# A minibinder against the DNA base-flipping protein YbcN

The starting design is a 66-residue minibinder that lays its N-terminal loop and first two helices against a largely helical face of YbcN, a DNA base-flipping protein from Gammaproteobacteria. All structures and changes in binding described here are computer predictions, not laboratory measurements.

Target sequence: FRMVLKPWREKRSLSQNALSHMWYSEISEYLISRGKTFATPAWVKDALKHTYLGYETKDLVDVVTGDITTIQSLRHTSDLDTGEMYVFLCKVEAWAMNIGCHLTIPQSSEFQQLRDKQEA

Starting design: ENYEFSKRVQKLLRELADLAQNPKDYGFVIKTIAILQEEGYSDKEKRSILREKIRYLEELNRARAQ

The binder's N-terminal loop runs along the target helix bearing K91, A94, M97 and N98. Helix 1 passes target N98 and I99 on its way to a basic edge formed by R34 and K36. Helix 2 crosses an aromatic surface made of target F38, W43, W95 and Y52. Each round edits the incumbent, the best design so far, and is judged against it.

## The basic edge and the N-terminal loop

Round 1 combines A17->D and N22->V. Binder A17 hydrogen-bonds through its backbone to target K36, while binder N22 only grazes target F38. The pair ranks about level with the start and is set aside. D17 keeps the backbone bond and adds salt bridges to target R34 and K36, and V22 stays at the margin. Elsewhere, binder I30 picks up target W43, but binder Q10 stops packing against target N98, and binder R14 loses its hydrogen bonds to the target backbone at M97 and N98. The gains and losses may cancel.

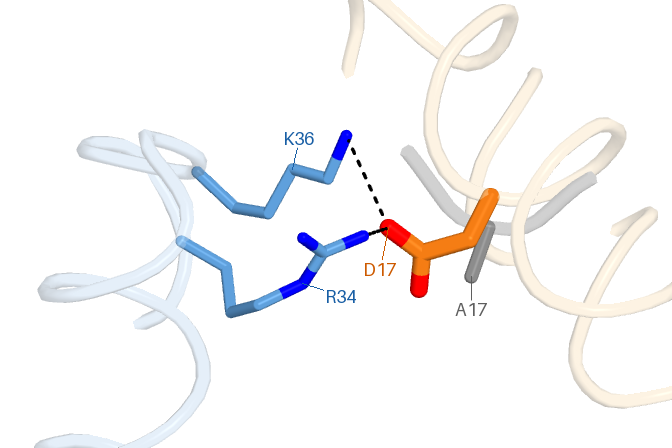
Binder A17->D, with the old side chain in gray, the new one in orange, and target R34 and K36 in blue. Dashes in these pictures mark polar contacts in a single prediction; the text goes by what most predictions agree on, which may be fewer bonds.

Round 2 makes F5->L, at a loop residue that rests against target N98 and hydrogen-bonds to it through the backbone. The ranking hardly moves, and F5 stays. Leucine preserves both interactions, so an aromatic ring seems unnecessary here.

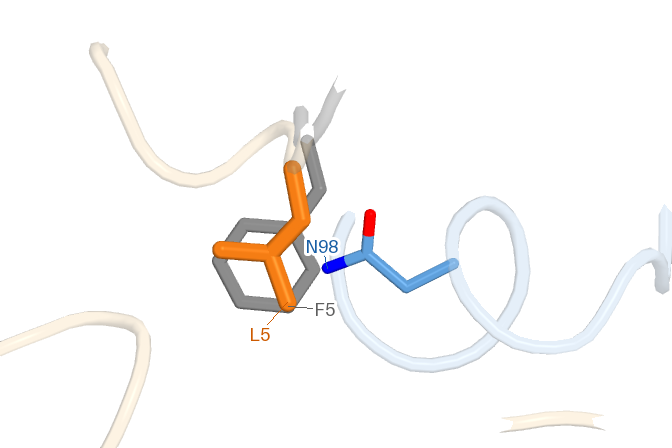
Binder F5->L beside target N98.

In round 3, E1->L changes the binder's first residue, which has no lasting contact with the target. The variant ranks much the same and is not kept. Leucine finds no steady partner either, as one might expect at a free chain end.

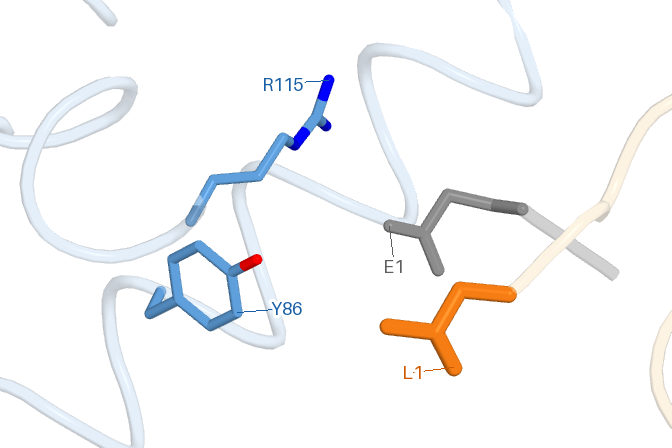
Binder E1->L, with target Y86 and R115.

Round 4 tries Y3->H. The tyrosine lies against target K91 and A94, with its backbone hydrogen-bonded to target N98. This ranks worse, so Y3 remains. Histidine merely brushes N98, and binder Q10 also loses its packing there. The smaller, more polar ring probably cannot cover the alanine methyl and the lysine's aliphatic stem, leaving the loop less well seated.

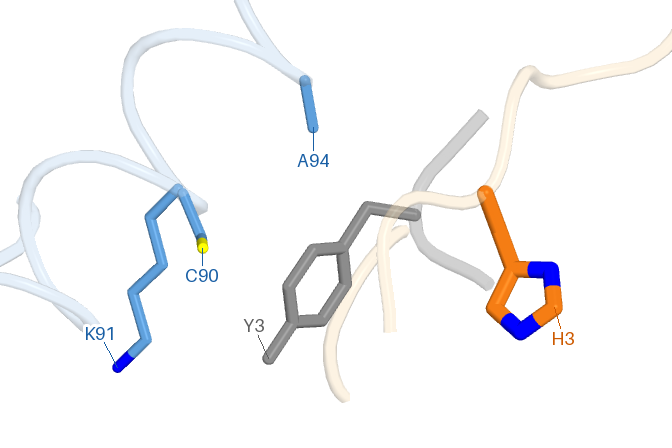
Binder Y3->H, with target C90, K91 and A94.

Round 5 puts D18->N into helix 1, where the aspartate forms a salt bridge with target R34 and a backbone hydrogen bond to target K36. The amide ranks worse and is dropped. N18 retains the backbone bond but offers R34 only a neutral hydrogen bond. Since the two side chains are nearly the same shape, the missing charge is the likely cause.

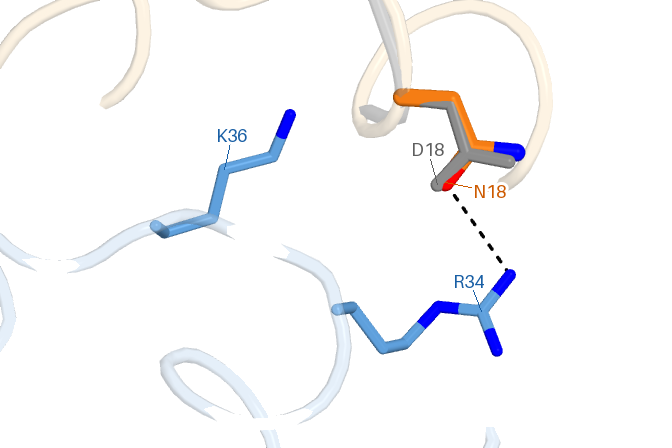
Binder D18->N near target R34 and K36.

## Helix 2 and the aromatic surface

Round 6 pairs Y26->S with Q37->Y. Binder Y26 nestles among target L31, K36, F38, W43 and W95, and binder Q37 hydrogen-bonds to target Y52. The result ranks far worse, and neither edit survives. The binder can no longer be placed reliably, so there are no new contacts to read. Stripping a large ring from a hydrophobic hollow is a plausible cause, though the extra bulk at position 37 could also contribute.

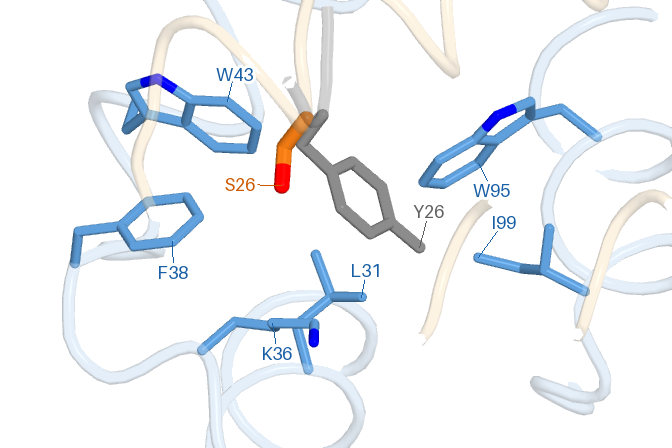
Binder Y26->S, with target L31, K36, F38, W43, W95 and I99.

Round 7 makes P23->Y at the start of helix 2, where the proline sits against target F38 and W43. It ranks far worse and is discarded, with no dependable binding pose. Proline suits the first turn of a helix and lies compactly against aromatic rings, and tyrosine may sacrifice both that backbone geometry and the close fit.

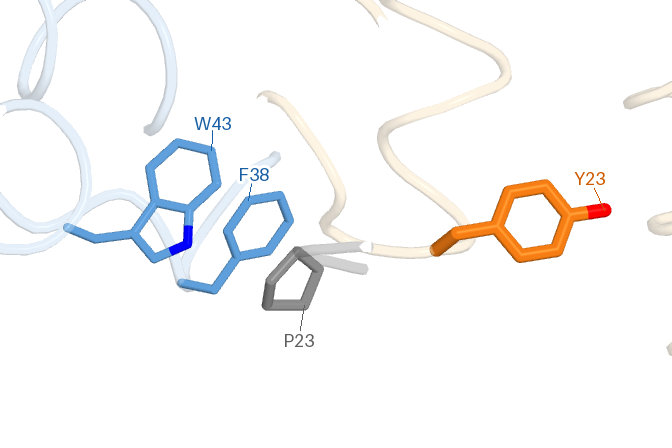
Binder P23->Y, laid onto the earlier design's pose, with target F38 and W43.

Round 8 brings G27->M, a turn further along, where glycine makes no consistent target contact. The design ranks better and becomes the incumbent. M27 reaches target W43 and A47, apparently covering nonpolar surface that glycine leaves bare. Methionine also favors helical structure more than glycine does, which may steady helix 2.

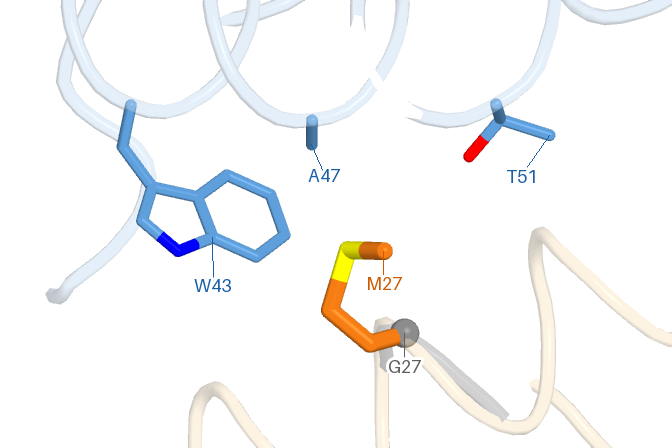
Binder G27->M, with target W43, A47 and T51.

Round 9 combines R14->I and I30->W. Binder R14 hydrogen-bonds to the backbone of target M97 and N98 and leans on I99, while binder I30 touches target W43, T51 and W95. Together the edits rank worse, and both are rejected. I14 keeps the I99 contact but cannot supply the hydrogen bonds, and W30 adds target A47 and L48 to the old contacts. Either the lost arginine or crowding by the indole could be responsible. Round 1 loses the same hydrogen bonds without a net penalty, so blaming them alone would be unsafe.

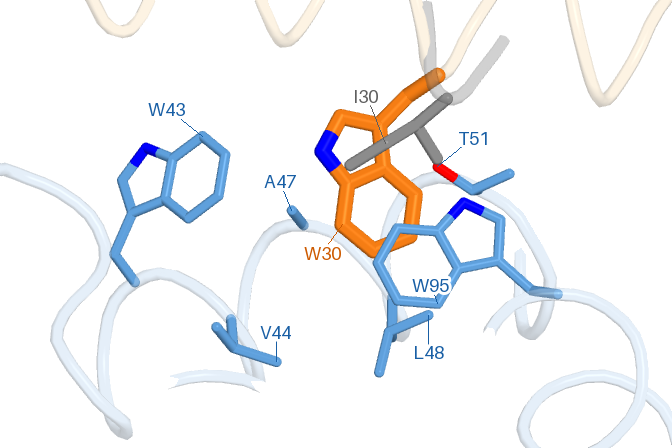
Binder I30->W, with target W43, V44, A47, L48, T51 and W95.

Round 10 tries N22->F in the loop before helix 2, where asparagine skims target F38. The ranking is essentially unchanged, and the incumbent stands. Phenylalanine engages F38 no more closely. Binder M27 and K31 gain contacts with target H50, without evident benefit.

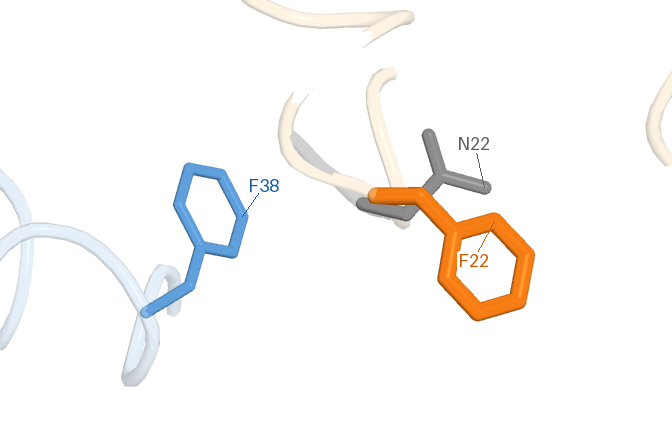
Binder N22->F near target F38.

Round 11 makes P23->T, again replacing the proline that meets target F38 and W43. The variant ranks far worse, so proline stays. No trustworthy placement of the binder emerges. With small threonine faring like large tyrosine, bulk alone is an unlikely explanation, and proline's particular shape or backbone restraint probably matters.

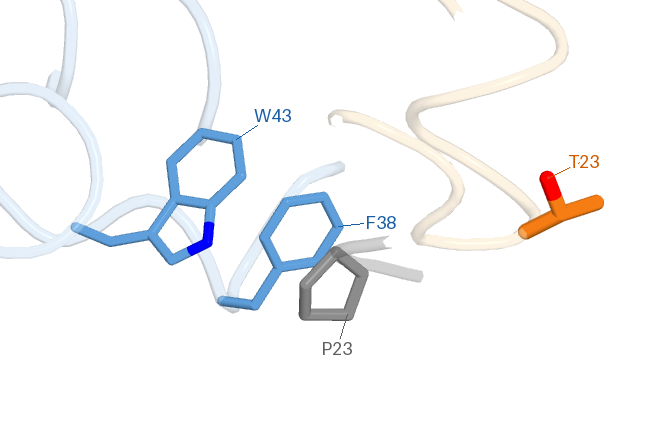
Binder P23->T, laid onto the earlier design's pose, with target F38 and W43.

Round 12 introduces Y26->L. In the incumbent, this tyrosine contacts target L31, K36, F38 and W43. The two designs rank about equally, and Y26 is retained. Leucine gives up K36 but holds the hydrophobic partners, while binder E38 regains a salt bridge to target K91 that is present in the start. A substantial nonpolar side chain therefore seems sufficient at position 26.

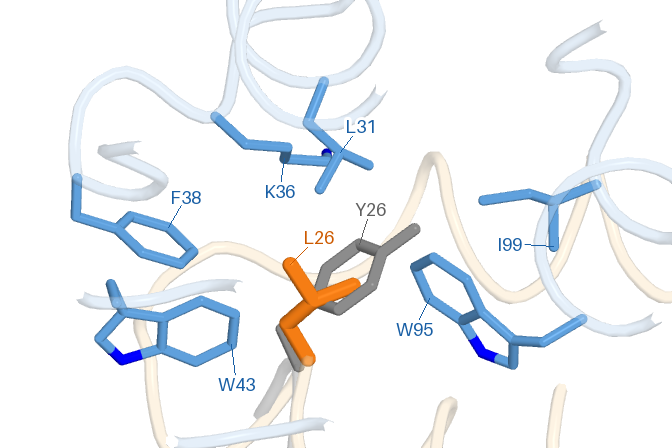
Binder Y26->L, with target L31, K36, F38, W43, W95 and I99.

## Along the target helix bearing N98

Round 13 joins E4->Y with S48->A. Binder E4 rests on target M97, whereas binder S48, in helix 3, has no regular target contact. The pair ranks better, and both edits enter the incumbent. Y4 lies across target E93, A94 and M97 and hydrogen-bonds to E93. Binder Y3 also reaches target C90, and binder E38 pairs with target K91. Replacing an acid near E93 with a ring that can both pack and donate a hydrogen bond is an attractive explanation. However, alanine may stabilize helix 3, and neither edit is tested alone.

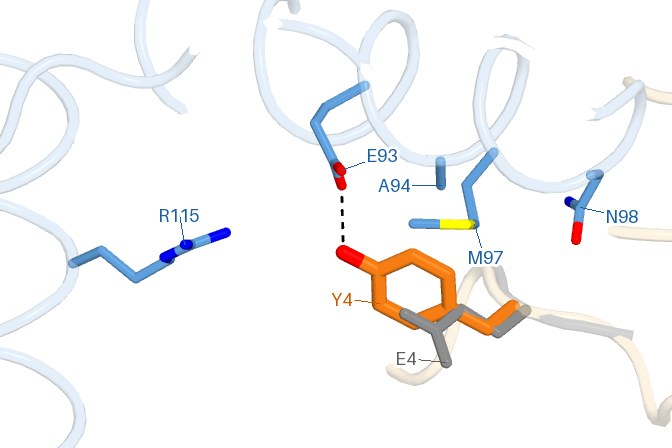
Binder E4->Y, with target E93, A94, M97, N98 and R115.

Round 14 makes L13->A in helix 1, where leucine presses against target N98 and I99. Alanine ranks better and is carried forward. It has only a glancing contact with N98, and binder A17 loses its backbone bond to target K36, so the contacts do not explain the gain. Perhaps a smaller side chain lets its neighbors settle more comfortably around N98.

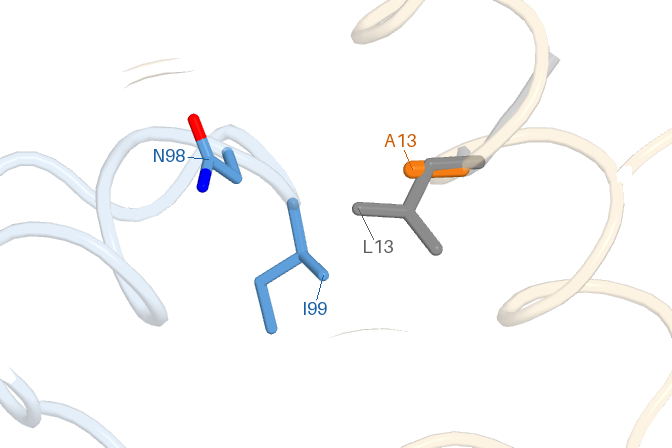
Binder L13->A, with target N98 and I99.

## The aromatic surface and its rim

Round 15 repeats N22->F on the present incumbent, whose asparagine still only brushes target F38. Again the ranking holds steady, and the edit is left behind. The new ring remains peripheral, suggesting that this loop position is poorly placed for stacking on F38.

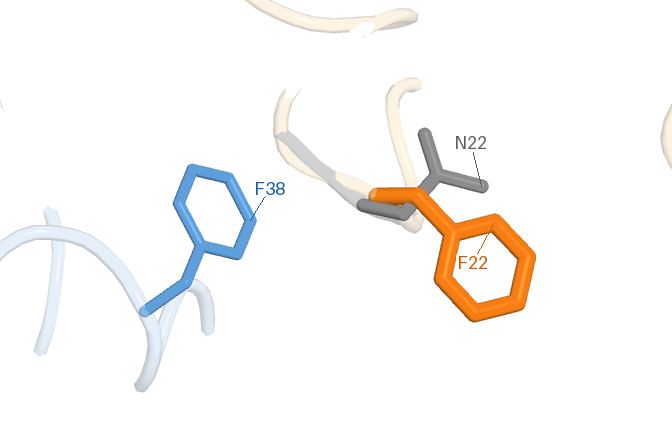
Binder N22->F alongside target F38.

Round 16 tries I30->M, where isoleucine meets target W43, T51 and W95. It ranks on a par with the incumbent, which keeps I30. Methionine retains T51 and W95 and trades W43 for target A47 and L48, apparently an even exchange of hydrophobic surface.

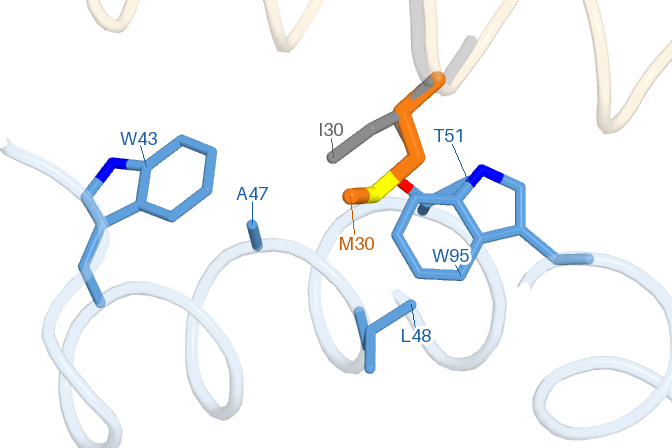
Binder I30->M, with target W43, A47, L48, T51 and W95.

Round 17 makes D18->E, at the aspartate that pairs with target R34 and bonds through its backbone to target K36. There is no real change in rank, and D18 stays. Glutamate preserves both interactions, and binder A17 recovers its backbone bond to K36. Set beside the asparagine result, this suggests that charge matters more here than length.

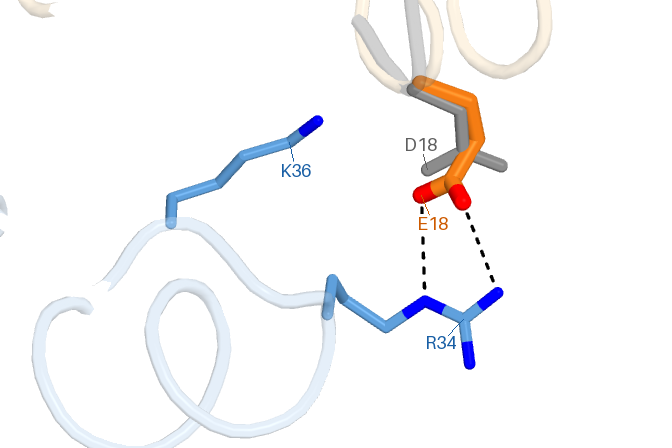
Binder D18->E near target R34 and K36.

Round 18 tests N22->L, replacing the asparagine at the fringe of target F38. The variant ranks about the same and is not adopted. Leucine makes as little contact as valine or phenylalanine, so hydrophobicity alone seems to buy nothing here.

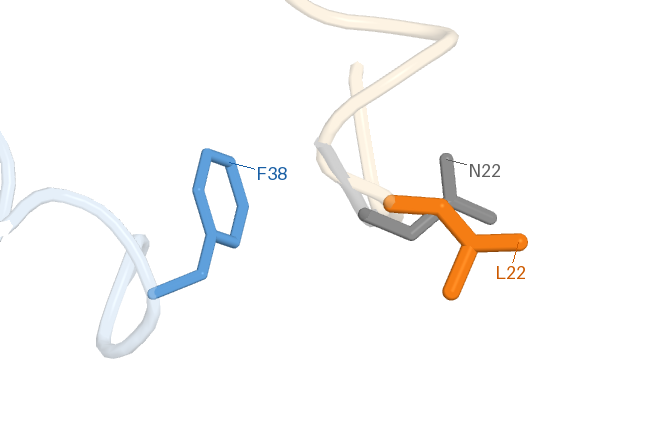
Binder N22->L near target F38.

## The whole interface

The best design overall is the incumbent from round 14, carrying E4->Y, L13->A, G27->M and S48->A. It ranks far better than the start, and its interface is predicted with confidence.

Final design: ENYYFSKRVQKLARELADLAQNPKDYMFVIKTIAILQEEGYSDKEKRAILREKIRYLEELNRARAQ

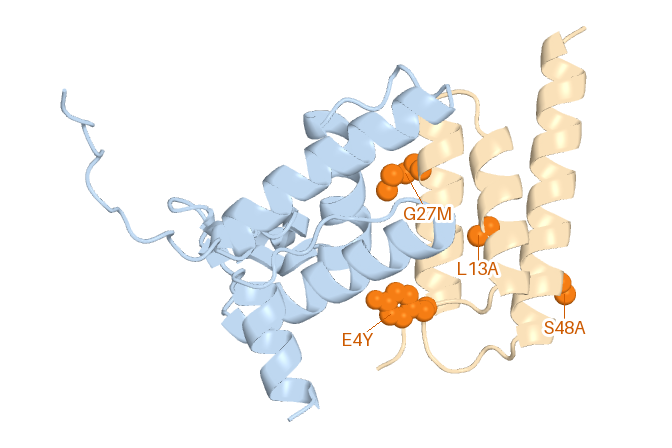
The final complex, with the target in pale blue, the binder in pale orange, and side chains that differ from the start as orange spheres.

Across YbcN's aromatic surface, the predictions favor a helix that begins with proline at binder position 23 and presents a continuous hydrophobic face: tyrosine or leucine at 26, methionine at 27, and isoleucine or methionine at 30. In the final model, M27 lies against target A47 and H50. Binder K31 and Q37 hydrogen-bond to target H50 and Y52 respectively, though their individual worth is untested.

Along the target helix bearing N98, the predictions favor tyrosine at binder position 3, phenylalanine or leucine at 5, and alanine over leucine at 13. Tyrosine at 4 is favored in company with alanine at 48. At the basic edge, binder position 18 does best with an acid of either length facing target R34.

The changes to avoid, on these predictions, are replacing binder P23, neutralizing D18 and exchanging Y3 for histidine, along with the pairs Y26->S with Q37->Y and R14->I with I30->W. Hydrophobic side chains at binder positions 1 and 22 bring no predicted gain in binding, probably because they find too little target surface to cover.